Q: What are the starting sequences, and how does the design sit?

A: The target is a DinB-like domain-containing protein from Bacteroidota: MQYSIKYIKKTRELFLNLINELSIEQLNKIPEGFNNNIIWNFGHIVVGTQLLAYVRTGVKPDLNVQFREKFQSGSKPESFISQEEINMLKEQLISTISQIEEDEKNHVFANMIPCSTNTYGYEMKTFDEVLTCIQSHESLHYGYARAQKKLLAPNP

The starting design is an 84-residue minibinder: SFSYADIAALSPEELKLFAVMMKAAREAKEKREEDPDYDDADGLSSNPELSKKIRALAKKLSVAQQRKVYRIFNARVAELGLNS

Modelled complex:
Amino acid sequence: MQYSIKYIKKTRELFLNLINELSIEQLNKIPEGFNNNIIWNFGHIVVGTQLLAYVRTGVKPDLNVQFREKFQSGSKPESFISQEEINMLKEQLISTISQIEEDEKNHVFANMIPCSTNTYGYEMKTFDEVLTCIQSHESLHYGYARAQKKLLAPNP
Amino acid sequence: SFSYADIAALSPEELKLFAVMMKAAREAKEKREEDPDYDDADGLSSNPELSKKIRALAKKLSVAQQRKVYRIFNARVAELGLNS
């Protein structure tokens, strides 16, 4: 298993555990000092990883990414995310990293084009570099979600 | 590396997509300069109207054309420092 995929899977496992500890009201709460909430950060790694791995690399530039408008870069919480939508995101958390791992093994990313992200700025020419970026980016958003949790009202 | 010859070779529809993507990149950089805590990490567009326009223009192009535009866009953004 490629090392970045191992850590991405572990971070996603930890994020899923965090989501499962909280009520739907807590997940949707925008804490003081933040522009988004825990469920936004969760949805953002599900959506954002697909956009980077397949669209920005040009491997599948026309990939239809569910929930893109709600969670893509520059979006913000504009509606309450339902339990049904949360459950779909939990399923996609697992399926999308599994699909990336399968596609990596099958050399799907071999013809990617060089790309970069706004956050890190490095030009990435190989998919290993893209996976390193994804690992760092997902950990960043998991860290935000943990900080947001600290600002939530304690459970009664 | 970036090449102006690559831009000159774009078809009119490819150039429209490239131009809107460049506008989105400039707006995102301005927003980051105004608010360094602003999170736009996946980098395509922070403006919903530009995001919709980019997708609409891209749908008129083949996958090969989209890849060409993305390659030229990524190179130009890196040259201008719009991805930092």

The binder's loop around Asp39 to Leu44 lies against target Ser73, Thr119, His137 and His141. Its third helix meets target Arg68, Glu69 and Gln72, and its fourth runs from target Pro61 to Pro114. All structures and binding changes here are computed, not measured. Each variant is built on and compared with the template, the best design so far.

Q: Does the variant with Ala41 to Ile and Arg55 to Glu hold the target more tightly?

A: Seemingly not; its predicted grip stays similar. Binder Ile41 reaches beyond alanine's contacts to target Gly48, Leu52 and Tyr120, but Glu55 turns a salt bridge with target Glu69 into a meeting of like charges. The effects may cancel, and neither substitution is kept.

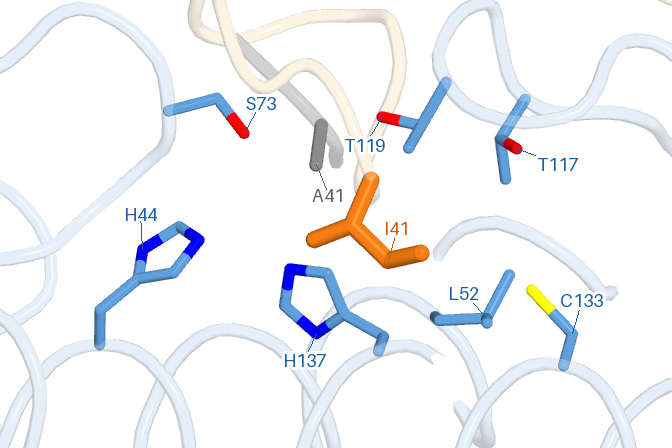
Ala41 to Ile near target Leu52 and His137, with the old side chain gray, the new one orange and target residues blue. These views use one predicted model apiece and draw its polar contacts as dashes; the text follows the consensus of the predictions, so the two can differ.

Q: With Arg32 to Gln and Ser84 to Gln, would binding suffer?

A: No, predicted binding improves. Binder Gln32 adds a hydrogen bond to the backbone of target Asn118, where arginine only rested, and Gln84 reaches the backbone of target Gly121. Amides suit such exposed backbone, though either could be responsible. This becomes the template.

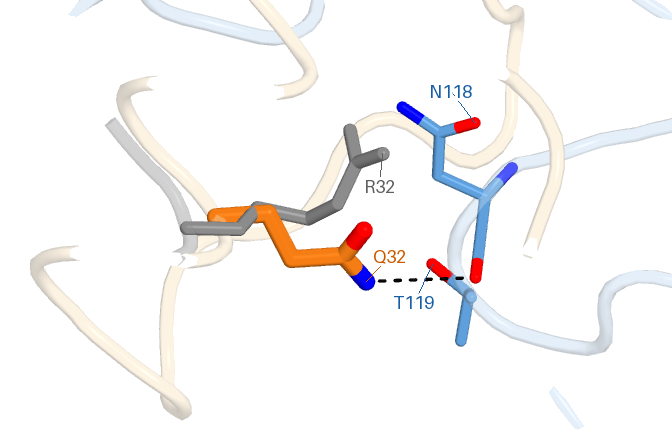
Arg32 to Gln beside target Asn118 and Thr119.

Q: Should Asp40 to Thr with Arg55 to Lys be avoided?

A: Yes, predicted binding drops. Binder Asp40 hydrogen-bonds to both the side chain and backbone of target Asn118, and threonine loses the backbone bond. Lys55 forms a salt bridge with target Glu69, apparently without compensating.

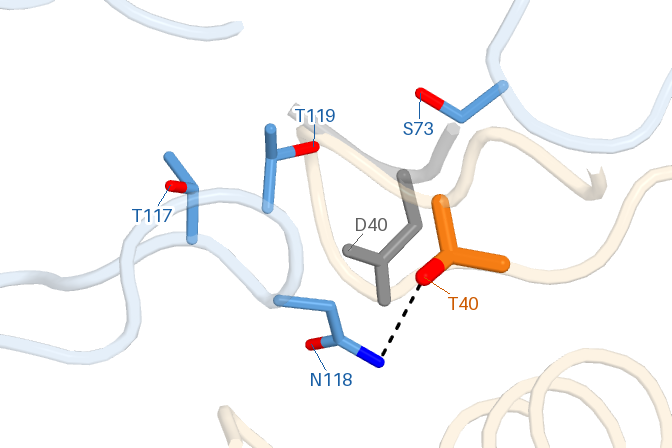
Asp40 to Thr near target Asn118 and Thr119.

Q: Does combining Asp35 to Glu, Asp42 to Asn and Ser51 to Asp bind more tightly than the template?

A: No; predicted binding is weaker, and the binder cannot be placed reliably. In the template, binder Asp42 and Ser51 hydrogen-bond to target Ser73 and Gln72, while Asp35 is peripheral. Disturbing those polar pairings is a plausible cause.

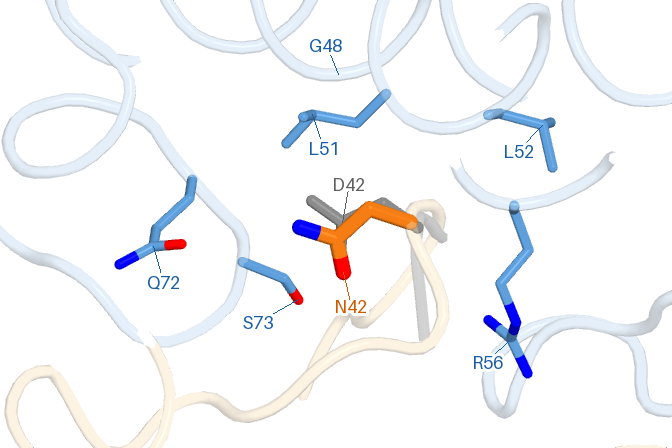
Asp42 to Asn near target Gln72 and Ser73.

Q: The variant with Tyr38 to Phe and Asp40 to Ala binds about as well as the template. True or false?

A: False; it is predicted to bind worse. Binder Phe38 rests on target Gly74 just as tyrosine does, but Ala40 cannot make aspartate's hydrogen bonds to target Asn118, making it the likelier cause.

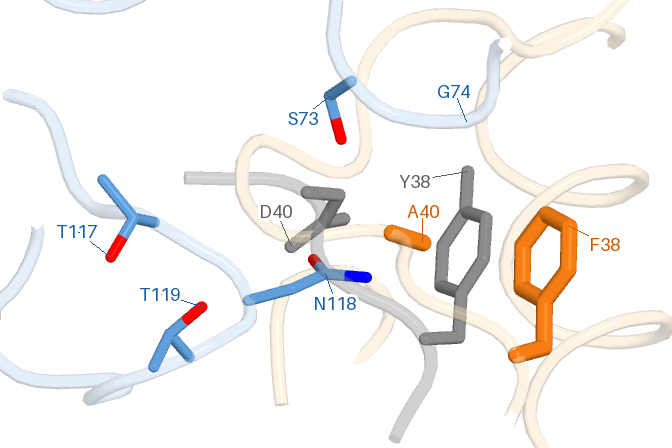
Asp40 to Ala and Tyr38 to Phe near target Gly74 and Asn118.

Q: Do Asp40 to Arg, Leu44 to Tyr and Val63 to Met tighten the hold?

A: Seemingly not; the predicted grip loosens greatly, with no dependable arrangement. Binder Asp40 gives way to a long, oppositely charged side chain, while Leu44 and Val63, which lie against target Arg56 and Pro61, both grow. Lost bonds or crowding could be responsible.

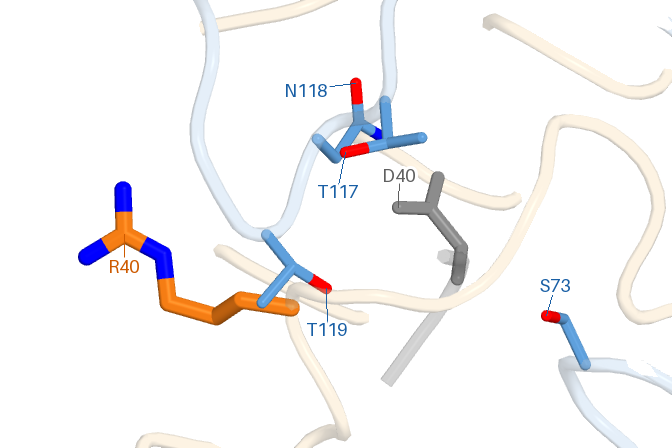
Asp40 to Arg near target Asn118, with the variant overlaid on the earlier design's pose.

Q: Would binding suffer with Asp35 to Met, Pro48 to Leu and Arg67 to Lys?

A: Yes, it is predicted to suffer, and the placement becomes uncertain. Binder Asp35 and Pro48 only graze the target, whereas Arg67 hydrogen-bonds to the backbone of target Gly58 and Asn111. Lysine keeps the charge but may not span those sites as arginine's forked tip does.

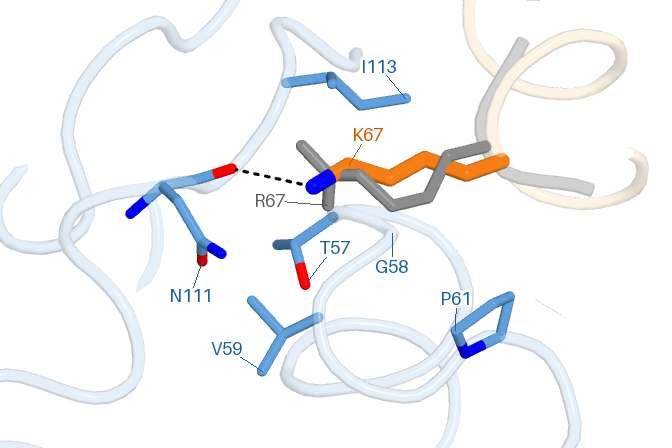
Arg67 to Lys near target Gly58, Asn111 and Ile113.

Q: Are Lys29 to Asp, Arg55 to Asn and Val63 to Met best avoided together?

A: Yes, predicted binding drops sharply, leaving no trustworthy model of the complex. In the template, binder Lys29 skims target Asn118 and Arg55 sits near target Arg68. Met63 recurs in a large loss, hinting that the spot against target Pro61 prefers compact valine, though this is not isolated.

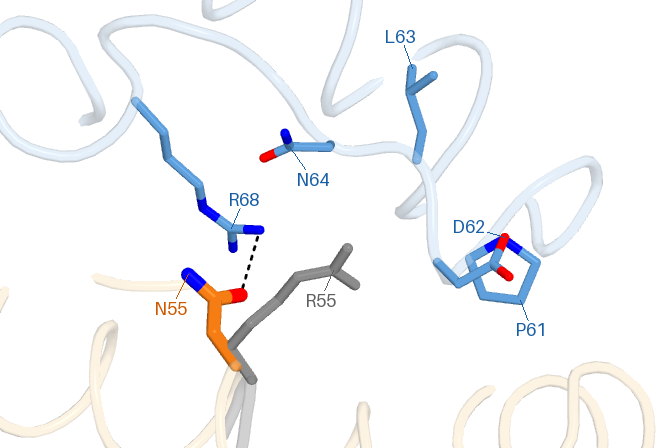
Arg55 to Asn near target Asn64 and Arg68.

Q: Does the variant with Lys31 to Leu, Gln66 to Leu and Tyr70 to Ala bind more tightly?

A: No; predicted binding is far weaker, with no reliable placement. Binder Lys31 is marginal, but Gln66 and Tyr70 cover target Pro61 and Val55. Removing the aromatic ring probably leaves a gap under the fourth helix.

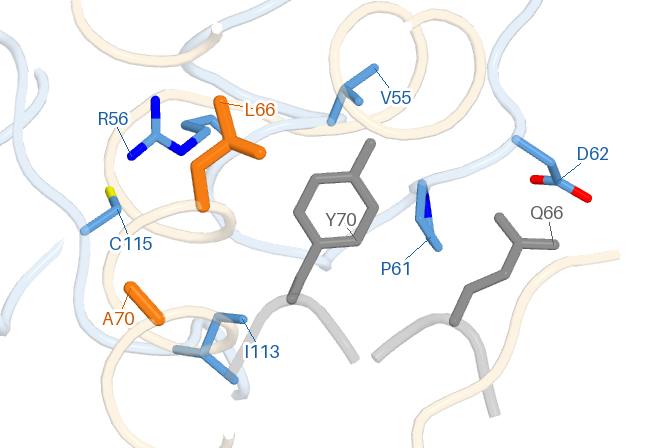
Tyr70 to Ala and Gln66 to Leu near target Val55 and Pro61, overlaid on the earlier design's pose.

Q: Asn74 to Asp with Gln84 to Glu leaves binding about equal. True or false?

A: False; predicted binding is worse, and the docking is uncertain. The binder's amides hydrogen-bond to the backbone of target Pro114 and Gly121. Carboxylates have similar shapes but cannot donate hydrogen bonds to backbone carbonyls, which may explain the loss.

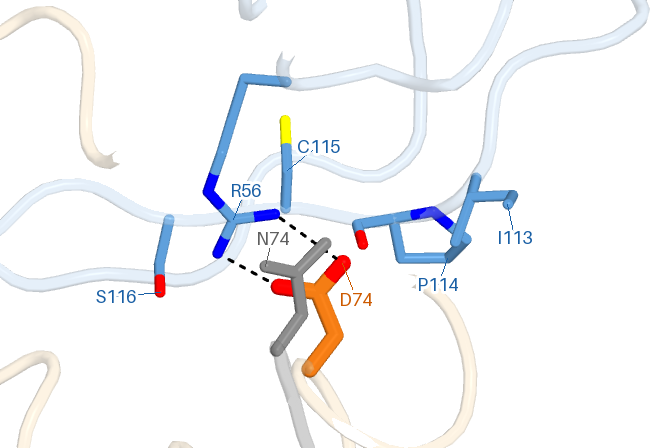
Asn74 to Asp near target Pro114, Cys115 and Ser116.

Q: Do Arg55 to Pro and Tyr70 to Thr give a firmer hold?

A: Seemingly not; the predicted grip loosens. Binder Thr70 touches target Ile113 instead of Val55, and Pro55 hardly meets target Arg68. The binder also loses its Leu44 contact and Gln84 hydrogen bond. Both the missing ring and a proline within a helix could contribute.

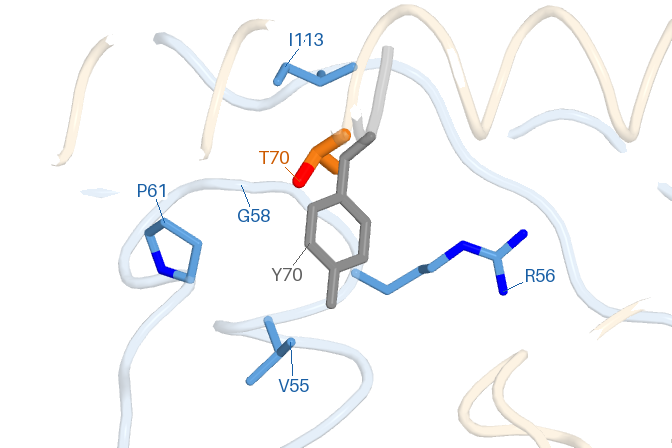
Tyr70 to Thr near target Val55 and Ile113.

Q: Would Ala41 to Ile, Ser45 to Gly and Asn83 to Asp hurt binding?

A: No, binding is predicted to improve. Binder Ile41 extends from target His137 to Gly48, Leu52, Thr117 and Tyr120, and its backbone hydrogen-bonds to target Ser73. Gly45 stays peripheral, and Asp83 keeps the bond to target Ser116. Filling this partly hydrophobic pocket, now with Arg55 retained, is the likeliest benefit. All three enter the template.

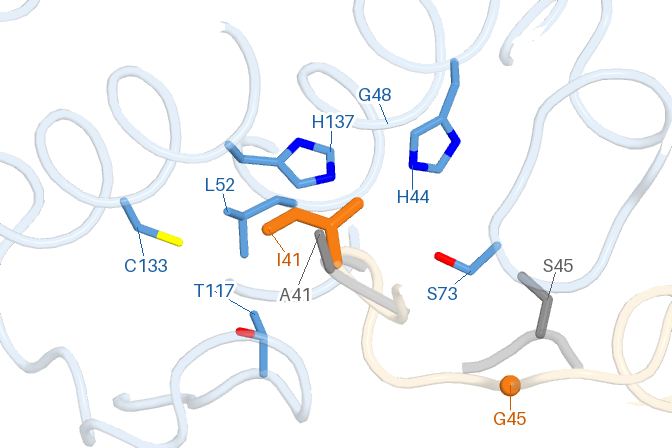
Ala41 to Ile and Ser45 to Gly near target Leu52, Ser73 and His137.

Q: Should Gln32 to Arg, Ile41 to Ala and Asp83 to Asn be avoided?

A: Yes, these reversions lower predicted binding. Binder Ala41 retains only target His137, and Arg32 loses the bond to target Asn118's backbone, while Asn83 still bonds to target Ser116. This again fits a pocket that prefers filling.

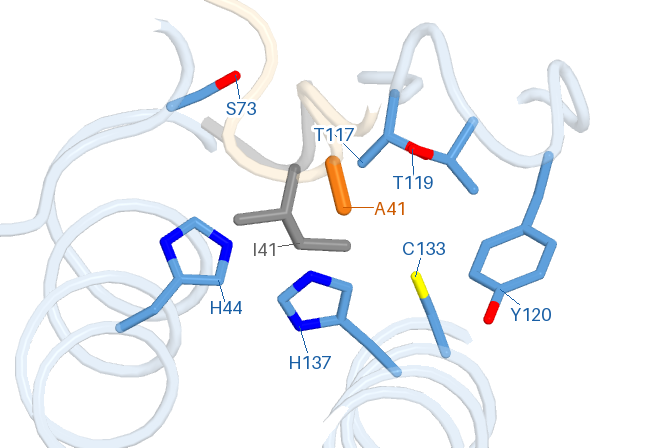
Ile41 to Ala near target Tyr120, Cys133 and His137.

Q: Does Gln32 to Lys with Ala78 to Val bind more tightly than the template?

A: Yes, it is predicted to bind more tightly. Binder Val78 reaches target Glu123, where alanine makes no lasting contact. Lys32 gives up glutamine's hydrogen bond but lies against target Asn118, which gains bonds from binder Asp40 and the Ala28 backbone. Either substitution may help, and both are carried forward.

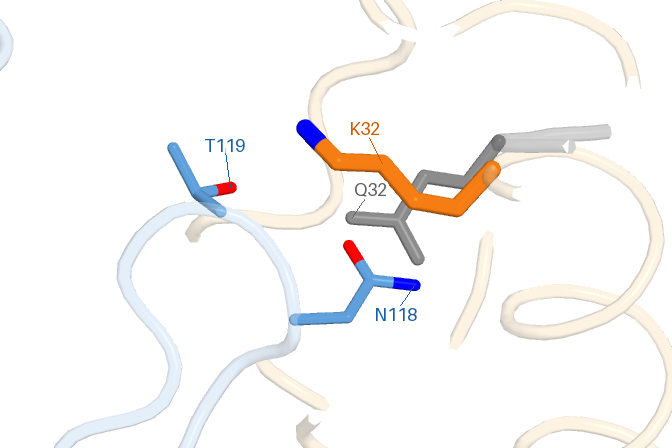
Gln32 to Lys beside target Asn118 and Thr119.

Q: Gly43 to Asp, Gly45 to Gln and Asp83 to Thr together match the template. True or false?

A: False; predicted binding is far worse. Binder Asp43 gains a salt bridge with target Arg56, Gln45 bonds to target Arg68, and Thr83 keeps the bond to target Ser116. Yet binder Asp39 and Asp40 lose hydrogen bonds to target Ser73 and Asn118. Replacing flexible glycines may distort the loop.

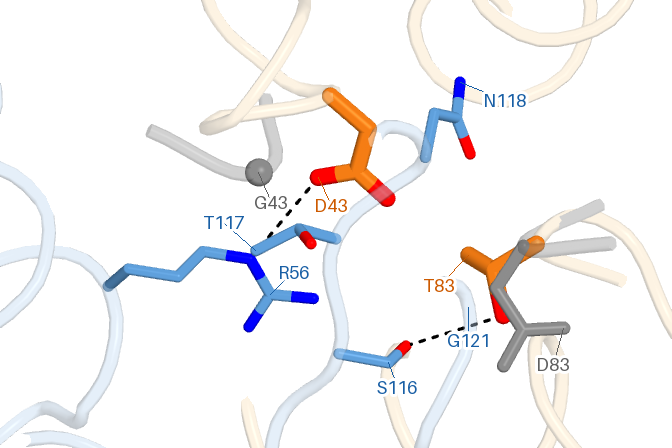
Asp83 to Thr and Gly43 to Asp near target Ser116 and Arg56.

Q: Do Tyr4 to Glu and Lys60 to Gly strengthen the hold?

A: Seemingly not; the predicted grip stays similar. Neither binder position makes lasting contact with the target before or after, and the template stands.

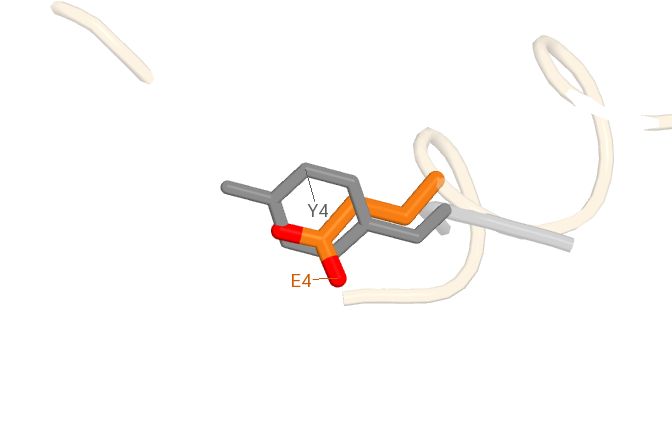
Tyr4 to Glu, with no target residue close enough to draw.

Q: With Lys16 to Glu, Tyr38 to Phe and Ile72 to Val, would binding suffer?

A: No, predicted binding improves, giving a new template. Binder Phe38 settles on target Gly74, whereas this template's tyrosine only brushes target Asn118, and binder Arg71 regains target Ile113. Positions 16 and 72 stay off the interface, so the contacts leave the cause unclear.

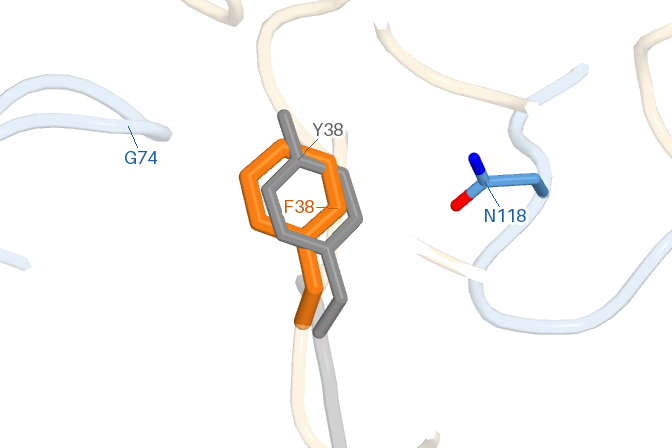
Tyr38 to Phe near target Gly74 and Asn118.

Q: Should Lys29 to Arg with Tyr70 to Phe be avoided?

A: Not necessarily; the pair is predicted to be neutral and is not kept. Binder position 29 still only grazes target Asn118. Phe70 loses target Arg56 but keeps Gly58 and Pro61, suggesting that the ring matters more than the hydroxyl.

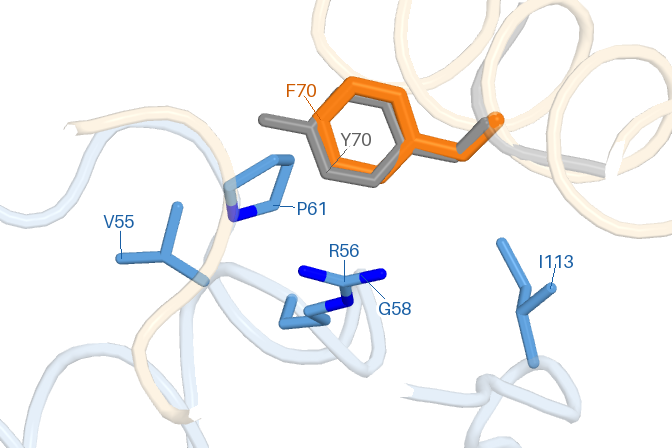
Tyr70 to Phe near target Arg56, Gly58 and Pro61.

Q: Does Phe38 to Tyr with Ile41 to Phe bind more tightly?

A: No, predicted binding is essentially unchanged, so the template stays. Either ring at binder position 38 rests on target Gly74. Phe41, like isoleucine, contacts target Leu52, Cys133 and His137, so the pocket appears to accept either.

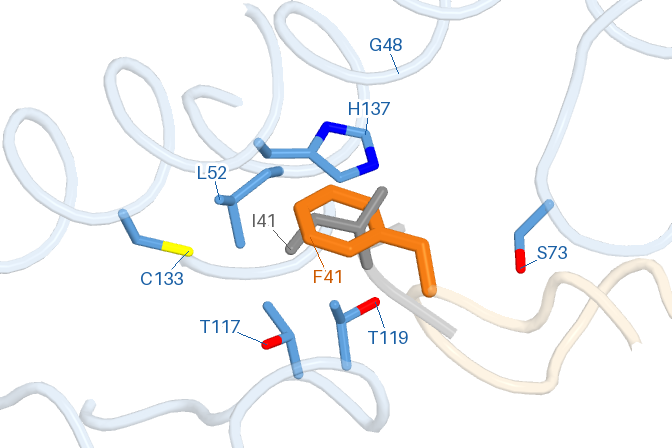
Ile41 to Phe near target Leu52, Cys133 and His137.

Q: Which design is best overall?

A: The one with Glu16, Lys32, Phe38, Ile41, Gly45, Val72, Val78, Asp83 and Gln84. It is predicted to bind far better than the start, with a confidently modelled interface.

Its sequence is: SFSYADIAALSPEELELFAVMMKAAREAKEKKEEDPDFDDIDGLGSNPELSKKIRALAKKLSVAQQRKVYRVFNARVVELGLDQ

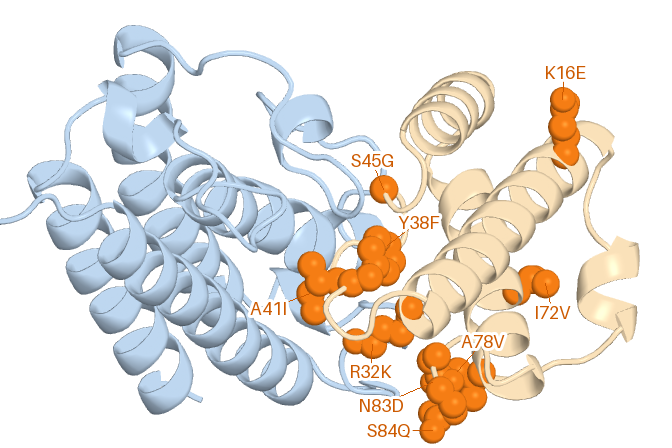
The final complex, with the target pale blue, the binder pale orange and side chains that differ from the start as orange spheres.

Q: What does this target want from a binder?

A: The predictions favor a large hydrophobic side chain at binder position 41, against target Leu52, Cys133 and His137. Around it they favor hydrogen-bonding aspartates: Asp39 to target His137 and His141, Asp40 to target Asn118 and Thr119, and Asp42 to target Ser73.

Along the fourth helix, they favor compact Val63 and an aromatic ring at 70 near target Pro61, Arg67 and Asn74 bonding to target backbone, and possibly Val78 against target Glu123. At the edges, binder Ser51, Arg55, Asp83 and Gln84 pair with target Gln72, Glu69, Ser116 and Gly121.

They disfavor replacing binder Asp40, shrinking positions 41 or 70, turning the amides at 74 and 84 into acids, and enlarging the loop glycines, even for new polar contacts. Because the substitutions come in groups, each single-position preference remains an inference.